Scientist: The target is an immunity 8 family protein from Actinomycetes, possibly just one domain of it: MRAVLRSAHSSDVDLDTYEPEDPTDDGVWVSLMVGPADGPGEESFDVLVCTPLWLRRVVTEQGPRVGRHHLIVEPLDLGVAVDFLRNQINSVEGPDWPTVGEKIARLGYWEFEDYRPRP

The starting binder is a nanobody of 122 residues: QVQLQESGGGLVQPGGSLRLSCSASGSLSSMSLVGWYRQALGKQRELVANIYRSGYTEYIDSVKGRFTISRDNAKNMVYLQMNSLKPEDTAVYFCNAAKYIRGLGYPESEYWGQGTQVTVSS

The predicted pose of the binder on its target:
């Protein structure tokens, strides 16, 4: 089973029209809709696309930060970031969807991250 | 908010088939997990089948190969095709839909139908 990136969007900005005030100091949450190549379904994986200056400012103001689910870019160009993420995601494969989902969770915050089936 | 309503239950002989339907008043496409549960008289409610937003399906061992879950997000419908029915399949069947948010480990929201009775007479 192979993963495919179907679409990307942001709850904070419109990815098609967004222009940062400073493209070297910005951070934007991007939701990636990813599904199996051989079916129509999809699940969400969120990535924070950010710049080194944005990270420096956040760490300076808020202290240490765990860097999971971050894509670090310079400058912030959401089209380039999504293209990079597509290449990473479209290379992922595994025996079933939960296994593929766990692999993509290394890149983005999966909607099923820390999901526990009911007893 | 989503409201779920089951239909398709009834009385059937052993070896027979039934198709349960669950209609939703809201969008199922945003639900992380949709499934069927059942509760036999005097027993706790148990999972029967789940279908993930990705289309991945899970079944309990006792129904695997006999039951098939499917979802049609465009019609806001979930189905359970039940074949080769046995008396131990007798129960009230409930439709369930749940939305998960990353990092919680439990559903942000969860909805249940009222249930539909399935009776397999020996």
């Amino acid at each position: 089973m192979r993963a495919v990136l179907r679409s990307a969007h942001s709850s904070d900005v419109d990815l098609d029209t967004y222009e940062p005030e400073d493209p070297t100091d910005d951070g934007v949450w991007v939701s990636l809709m990813v599904g199996p190549a051989d079916g129509p379904g999809e699940e969400s994986f969120d990535v924070l696309v950010c710049t080194p200056l944005w990270l420096r400012r956040v760490v300076t103001e808020q202290g240490p930060r765990v860097g999971r689910h971050h894509l670090i870019v310079e400058p912030l160009d959401l089209g380039v970031a999504v293209d990079f993420l597509r290449n990473q995601i479209n290379s992922v494969e595994g025996p079933d969807w939960p296994t593929v989902g766990e692999k993509i969770a290394r890149l983005g915050y999966w909607e099923f991250e820390d999901y526990r089936p009911r007893p | 908010q989503v409201q779920l309503q089951e239909s398709g239950g009834g009385l059937v002989q052993p070896g027979g088939s039934l198709r349960l339907s669950c209609s939703a008043s809201g969008s199922l496409s945003s639900m992380s997990l949709v499934g069927w549960y059942r509760q036999a008289l005097g027993k706790q409610r148990e999972l029967v089948a789940n279908i993930y937003r990705s289309g991945y399906t899970e079944y309990i061992d006792s129904v695997k190969g006999r039951f098939t879950i499917s979802r049609d997000n465009a019609k806001n419908m979930v189905y359970l095709q039940m074949n080769s029915l046995k008396p131990e399949d007798t129960a009230v069947y409930f439709c369930n839909a749940a939305k998960y948010i990353r990092g919680l480990g439990y559903p942000e929201s969860e909805y249940w139908g009222q249930g539909t009775q399935v009776t397999v007479s020996s």

How does it sit on the target?

Colleague: The prediction finds no convincing placement for it. All structures here are computed, and every effect on binding comes from a calculation rather than an experiment. Residues are numbered sequentially along each chain, not by an antibody scheme. Each variant mutates the binder, starting from the best design so far, and is compared with that design.

Scientist: What do p.Asn96Asp and p.Gly103Leu do in CDR3?

Colleague: The pair is disfavored by the calculation. It adds a negative charge and replaces a flexible glycine with a greasy side chain, but with no reliable pose before or after, contacts cannot explain the result. The starting design stays.

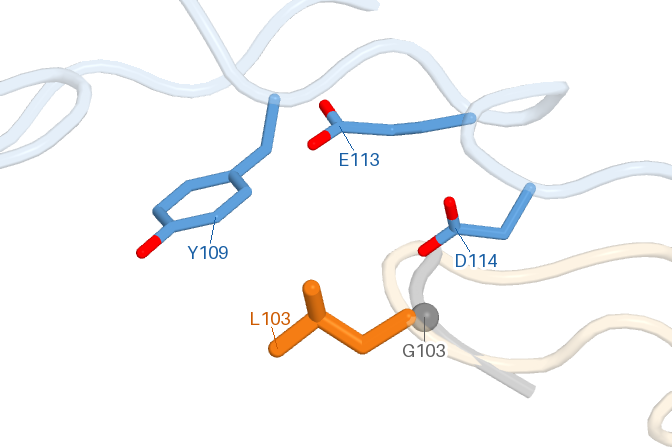
The site of p.Gly103Leu near target Tyr109, Glu113 and Asp114, with the old side chain gray, the new one orange and target residues blue. Each close-up shows one of several predicted models, with close polar atoms joined by dashes; the text follows the consensus of the predictions, so the two can differ.

Scientist: And p.Arg53Gly in CDR2 with p.Leu104His in CDR3?

Colleague: These are expected to enhance affinity, and both carry forward. A credible pose appears, in which binder Gly53 makes a backbone-to-backbone hydrogen bond with target Glu42, while His104 just grazes target Glu113 and Asp114. Removing the long arginine may let the backbones approach, though neither mutation can be credited alone.

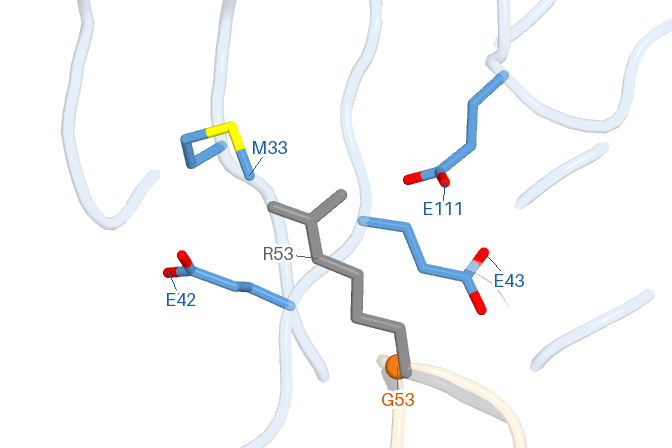
The p.Arg53Gly site with target Met33, Glu42, Glu43 and Glu111.

Scientist: What about p.Tyr52Lys and p.Ser54Thr, both in CDR2?

Colleague: The predicted effect is negative, and the pose becomes uncertain again. In the best design so far, Tyr52 rests against target Phe112 and Tyr115, and Ser54 fits against target Glu43 and Trp97, hydrogen bonding to both. Losing the ring could matter, as could crowding that polar site with threonine's extra methyl.

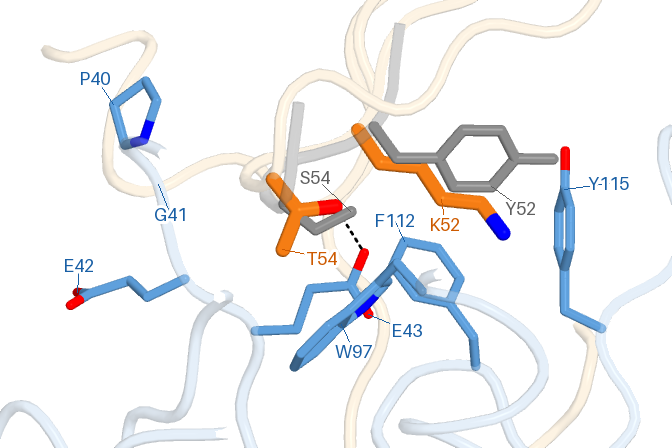
The p.Tyr52Lys and p.Ser54Thr sites with target Glu43, Trp97, Phe112 and Tyr115.

Scientist: How does p.Leu33Phe in CDR1 fare alongside p.Asn50Asp in CDR2?

Colleague: They are expected to reduce affinity sharply. Binder Leu33 lies against target Tyr115, and Asn50 brushes the same ring; with the mutations, no dependable pose remains. A bulkier neighbor may not fit there, or a new negative charge may suit this acidic target poorly.

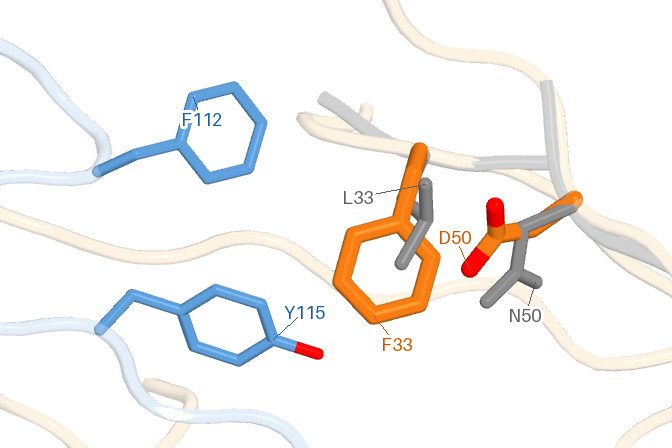
The p.Leu33Phe and p.Asn50Asp sites with target Phe112 and Tyr115.

Scientist: Suppose two glycines change, with p.Gly53Gln in CDR2 and p.Gly105Asp in CDR3?

Colleague: The calculation strongly disfavors that, and again cannot place the binder with confidence. Gly53 supplies the backbone bond to target Glu42, and Gly105 lightly touches target Asp114. Glutamine might hinder the close approach, while aspartate would bring like charges together.

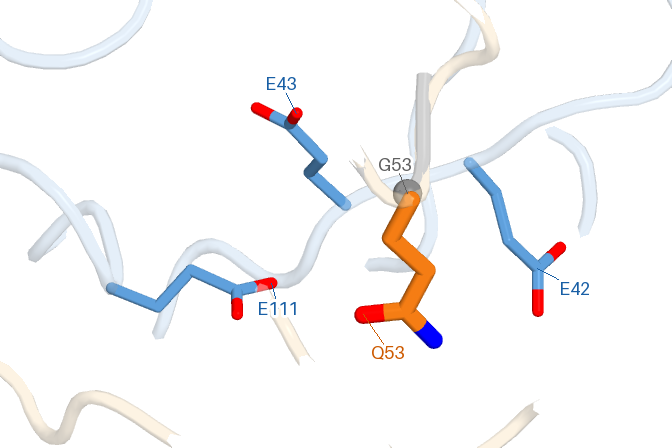
The p.Gly53Gln site with target Glu42, Glu43 and Glu111.

Scientist: What happens with p.Tyr52Arg by itself?

Colleague: It is favored by the calculation and joins the best design so far. Where tyrosine touched target Phe112 and Tyr115, arginine lies against Glu43 and Phe112. Binder Ser54 also trades its backbone hydrogen bond to target Glu43 for one with the backbone of Glu42. Arginine plausibly suits a spot both aromatic and acidic, being long, flat at the tip and positive, although no salt bridge is modelled.

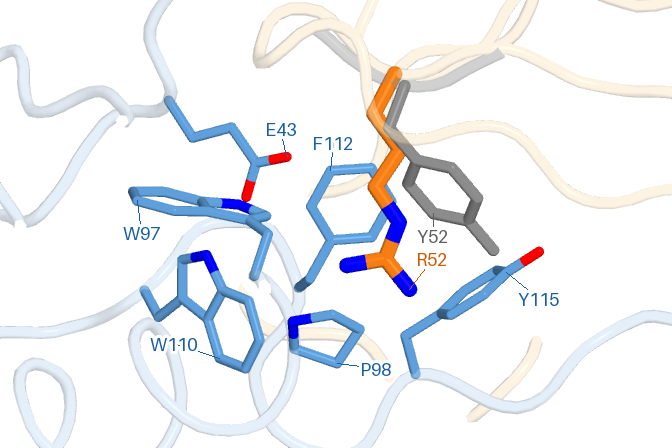
The p.Tyr52Arg site with target Glu43, Phe112 and Tyr115.

Scientist: And p.Tyr100Phe in CDR3, which removes a hydroxyl?

Colleague: The predicted effect is positive, so it is kept. Tyrosine leaned on target Tyr115, whereas phenylalanine also reaches Glu111 and Phe112. Other binder residues gain contacts too: Asn50 hydrogen bonds to target Tyr115, Arg102 rests on target Asp46, and Gly103 bonds backbone to backbone with target Trp110. Without a polar tip to accommodate, the ring may settle more snugly.

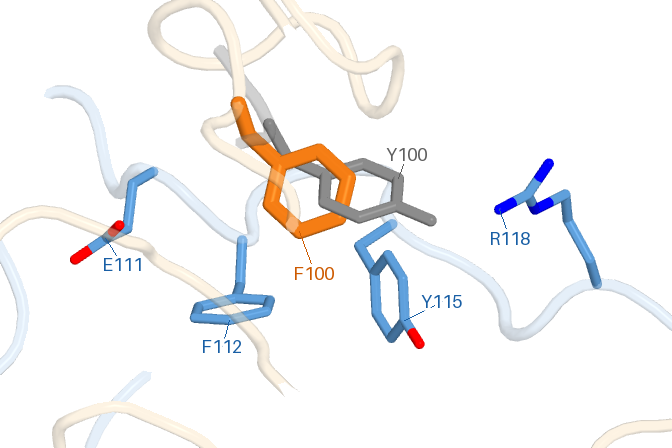
The p.Tyr100Phe site with target Glu111, Phe112, Tyr115 and Arg118.

Scientist: What if p.Gly53Phe and p.Arg102Tyr add aromatic rings to CDR2 and CDR3?

Colleague: A large reduction in affinity is expected. Phe53 touches target Glu42 but lacks glycine's backbone bond to it. Tyr102 still meets target Tyr109, yet loses arginine's salt bridge and packing with target Asp46. Binder Arg52 also leaves target Glu43. The rings seem a poor exchange for those interactions, though the blame cannot be divided.

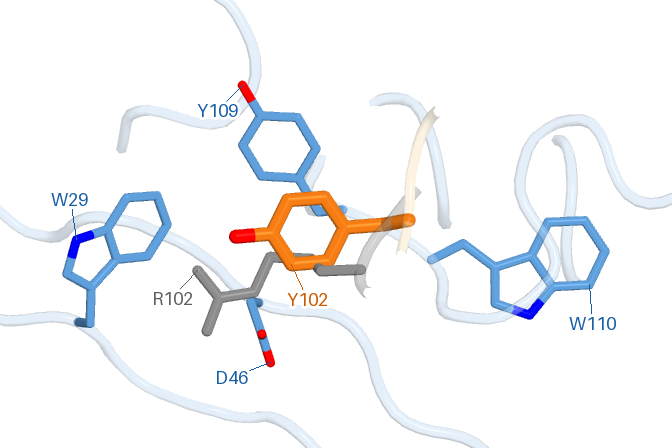
The p.Arg102Tyr site with target Trp29, Asp46, Tyr109 and Trp110.

Scientist: How about p.Tyr56His in CDR2 with p.Phe100Arg?

Colleague: This variant is disfavored by the calculation. His56, like tyrosine, sits on target Trp97 and Pro98. Arg100 keeps target Phe112 and Tyr115 but loses Glu111, despite the opposite charge. Binder Leu47 picks up target Pro117, while the backbone bonds from Ser54 to target Glu42 and from Gly103 to target Trp110 disappear, as does Arg102's packing on target Asp46. Positive charge alone appears insufficient here.

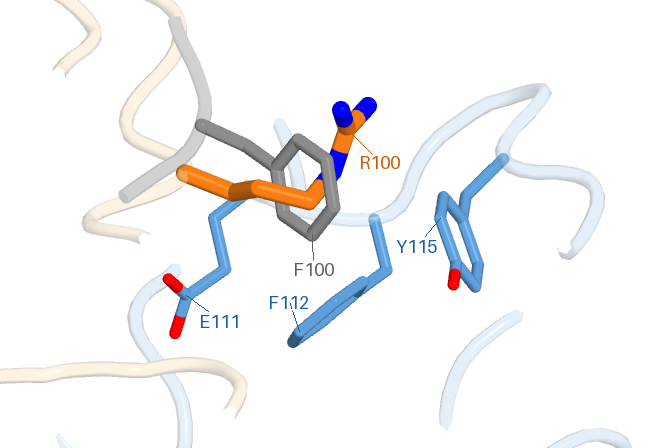
The p.Phe100Arg site with target Glu111, Phe112 and Tyr115.

Scientist: At the same positions, what do p.Tyr56Val and p.Phe100Tyr give?

Colleague: They are expected to reduce affinity. Val56 still touches target Trp97 and Pro98, but Tyr100 holds Glu111 and Tyr115 without Phe112. Binder Glu58 gains target Pro117, and Arg102 stops packing against target Asp46. This fits the earlier preference for phenylalanine at position 100, although the smaller valine may contribute.

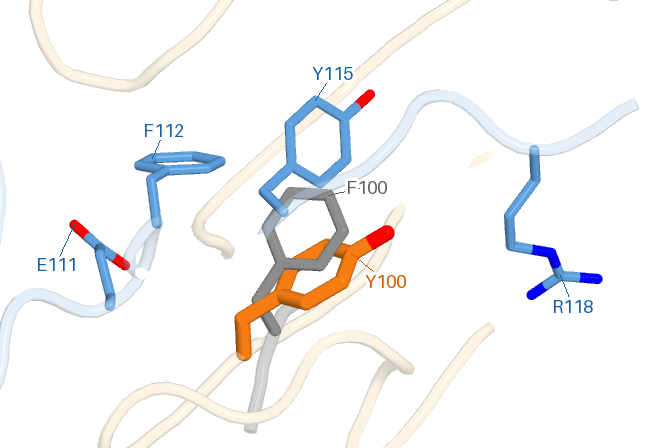
The p.Phe100Tyr site with target Glu111, Phe112, Tyr115 and Arg118.

Scientist: What about p.Ile101Pro and p.Gly103Tyr, both in CDR3?

Colleague: The calculation favors them, and both carry forward. Ile101 had no lasting target contact, and proline only skims target Tyr109. Tyr103 gives up glycine's backbone bond to target Trp110, but nestles against Trp29 and Asp46, with a backbone hydrogen bond to Asp46. Binder Arg102 gains a hydrogen bond to target Ser31 while losing its packing on Asp46 and Tyr109, and binder Asn50 loses its bond to target Tyr115. Proline may stiffen the loop while tyrosine covers fresh surface, but their shares are unknown.

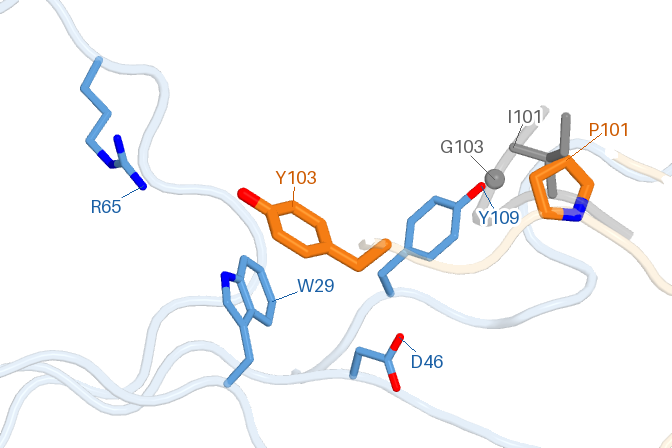
The p.Ile101Pro and p.Gly103Tyr sites with target Trp29, Asp46, Arg65 and Tyr109, the old binder overlaid on the new pose.

Scientist: And p.Ser32Pro in CDR1 together with p.Tyr56Phe?

Colleague: Their predicted effect is negative. Pro32 touches target Glu111 and Phe112 but cannot donate serine's hydrogen bond to Glu111. Phe56 stays on target Trp97 and Pro98. Binder Phe100 loses target Glu111, Phe112 and Tyr115 altogether. New contacts apparently fail to compensate: binder Pro101 meets target Phe112, and binder Asn50 and Arg102 hydrogen bond to target Tyr115 and Tyr109, respectively.

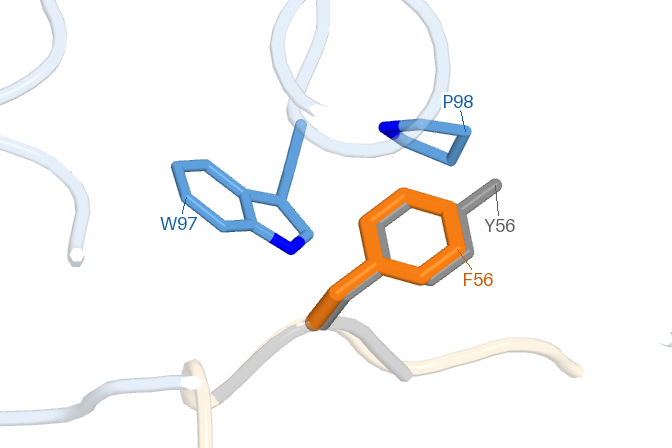
The p.Tyr56Phe site of the paired variant with target Trp97 and Pro98.

Scientist: What does p.Tyr56Phe do alone?

Colleague: Predicted affinity is essentially unchanged, and tyrosine stays. Either ring covers target Trp97 and Pro98, so the hydroxyl looks dispensable. That points to p.Ser32Pro as the likely source of the previous loss.

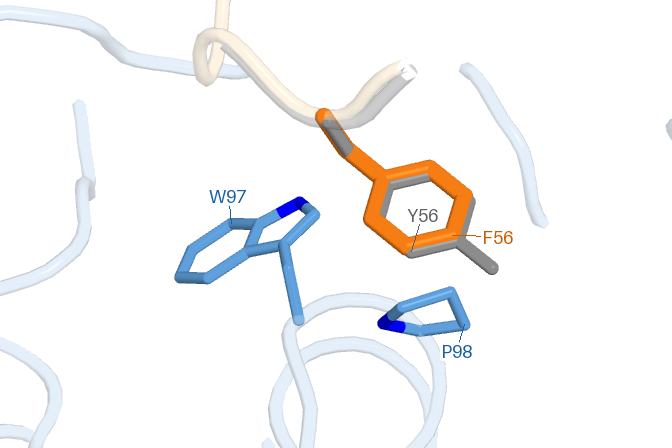
The lone p.Tyr56Phe mutation with target Trp97 and Pro98.

Scientist: How do p.Arg102Thr and p.Glu110Asn in CDR3 compare?

Colleague: The predicted effect is about neutral, and they are not adopted. Arg102 hydrogen bonds to target Ser31 and Ser44 and forms a salt bridge with Asp46, whereas threonine only grazes Asp46 and Tyr109. Asn110 loses glutamate's salt bridge to target Arg118 and finds no stable partner. The contacts don't explain why this costs so little, but neither bridge seems essential.

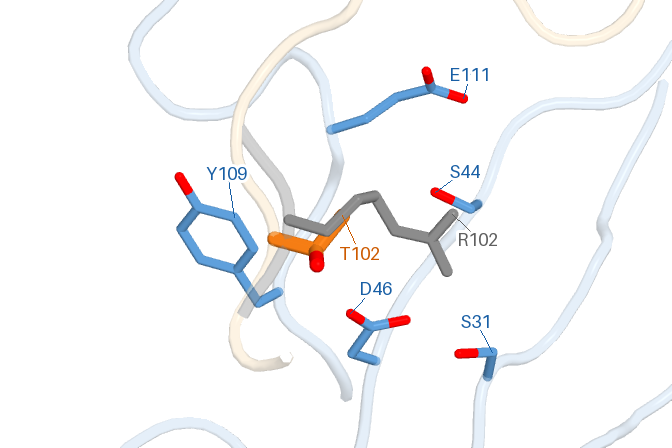
The p.Arg102Thr site with target Ser31, Ser44, Asp46, Tyr109 and Glu111.

Scientist: And p.Glu110Asp, which keeps the charge on a shorter side chain?

Colleague: It is expected to reduce affinity. The bridge to target Arg118 vanishes and the pose shifts, with binder Pro101 replacing Phe100 against target Glu111, Phe112 and Tyr115. Since the asparagine variant also lacks the bridge, displacement of Phe100 is the likelier explanation.

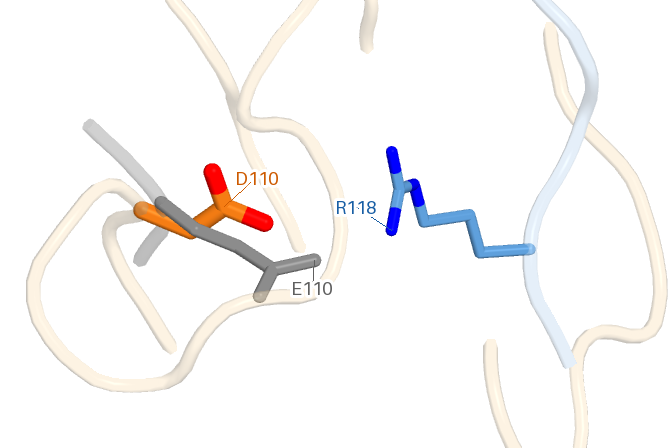
The p.Glu110Asp site with target Arg118.

Scientist: What does p.Arg52Val do back in CDR2?

Colleague: Its predicted effect is strongly negative. Valine keeps target Phe112 but no longer reaches Glu43. Binder Leu33 also loses target Phe112, and Ser54 loses its backbone bond to target Glu42. A short, branched, neutral side chain seems unable to span this site or support its neighbors.

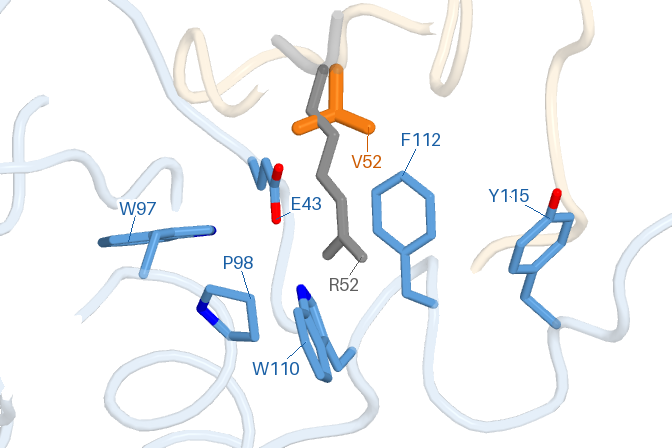
The p.Arg52Val site with target Glu43, Phe112 and Tyr115.

Scientist: What about p.Ser54Asn with p.Arg102Lys?

Colleague: They are heavily disfavored by the calculation, leaving no trustworthy pose. Both replace well-connected residues: Ser54 bonds to target Glu42, Glu43 and Trp97, and Arg102 to target Ser31, Ser44 and Asp46. Because an earlier variant tolerates threonine at 102, crowding by Asn54 is a reasonable suspect, though it is not isolated.

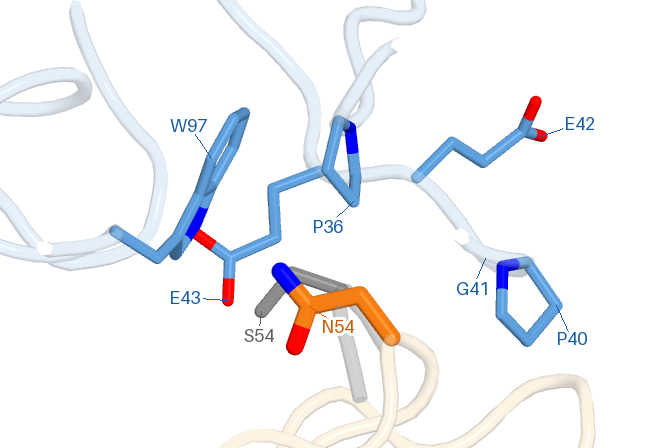
The p.Ser54Asn site with target Glu42, Glu43 and Trp97.

Scientist: And p.Gly53Lys?

Colleague: That mutation is expected to reduce affinity. Lysine retains the backbone bond to target Glu42, adds packing on Glu43 and forms a salt bridge with Glu111, so the contacts don't account for the loss. Perhaps this turn prefers glycine's backbone freedom, which would also fit the glutamine and phenylalanine variants.

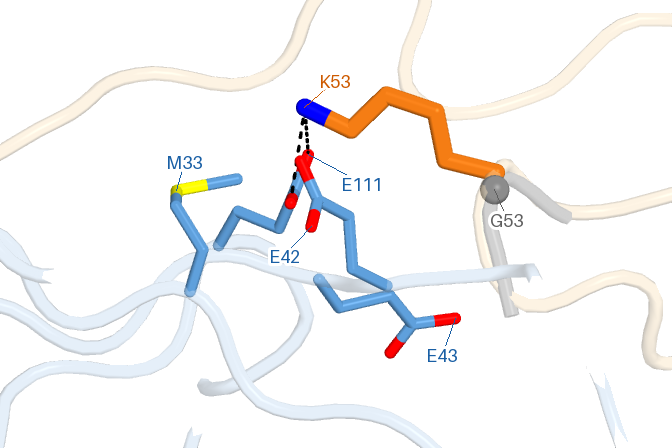
The p.Gly53Lys site with target Met33, Glu42, Glu43 and Glu111.

Scientist: Which design comes out best overall?

Colleague: The one carrying p.Tyr52Arg, p.Arg53Gly, p.Tyr100Phe, p.Ile101Pro, p.Gly103Tyr and p.Leu104His. It has a confidently modelled interface and is predicted to bind far better than the start. Its sequence is: QVQLQESGGGLVQPGGSLRLSCSASGSLSSMSLVGWYRQALGKQRELVANIRGSGYTEYIDSVKGRFTISRDNAKNMVYLQMNSLKPEDTAVYFCNAAKFPRYHGYPESEYWGQGTQVTVSS

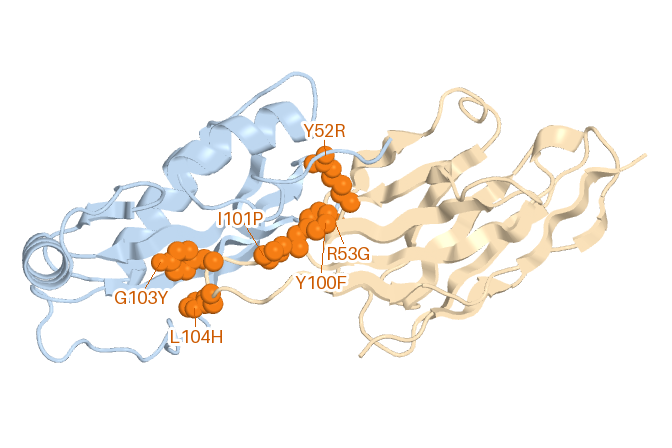
The whole final complex, with the target pale blue, the binder pale orange and side chains that differ from the start as orange spheres.

Scientist: So what does this target want from a binder?

Colleague: The predictions favor nonpolar cover for the target's Phe112 and Tyr115, supplied by binder Leu33 and Phe100, with Ser32 hydrogen bonding to target Glu111. In CDR2, they favor a long, positive Arg52 between target Glu43 and Phe112, followed by small Gly53 and Ser54, whose backbones meet target Glu42. At binder position 56, tyrosine or phenylalanine serves against target Trp97 and Pro98.

In CDR3, they favor Pro101 together with Tyr103, which covers target Trp29 and Asp46. Binder His104 also rests on Trp29 and hydrogen bonds to target Ser11. Binder Arg102 pairs with target Asp46, and binder Glu110 and framework Tyr37 engage target Arg118, though both salt bridges appear negotiable.

The calculations argue against valine at binder position 52, large side chains at 53, tyrosine at 100, aspartate at 110 and, less directly, proline at 32 or added bulk at 54. On this acidic target, they favor preserving the close CDR2 fit and the seating of Phe100 over simply adding positive charge.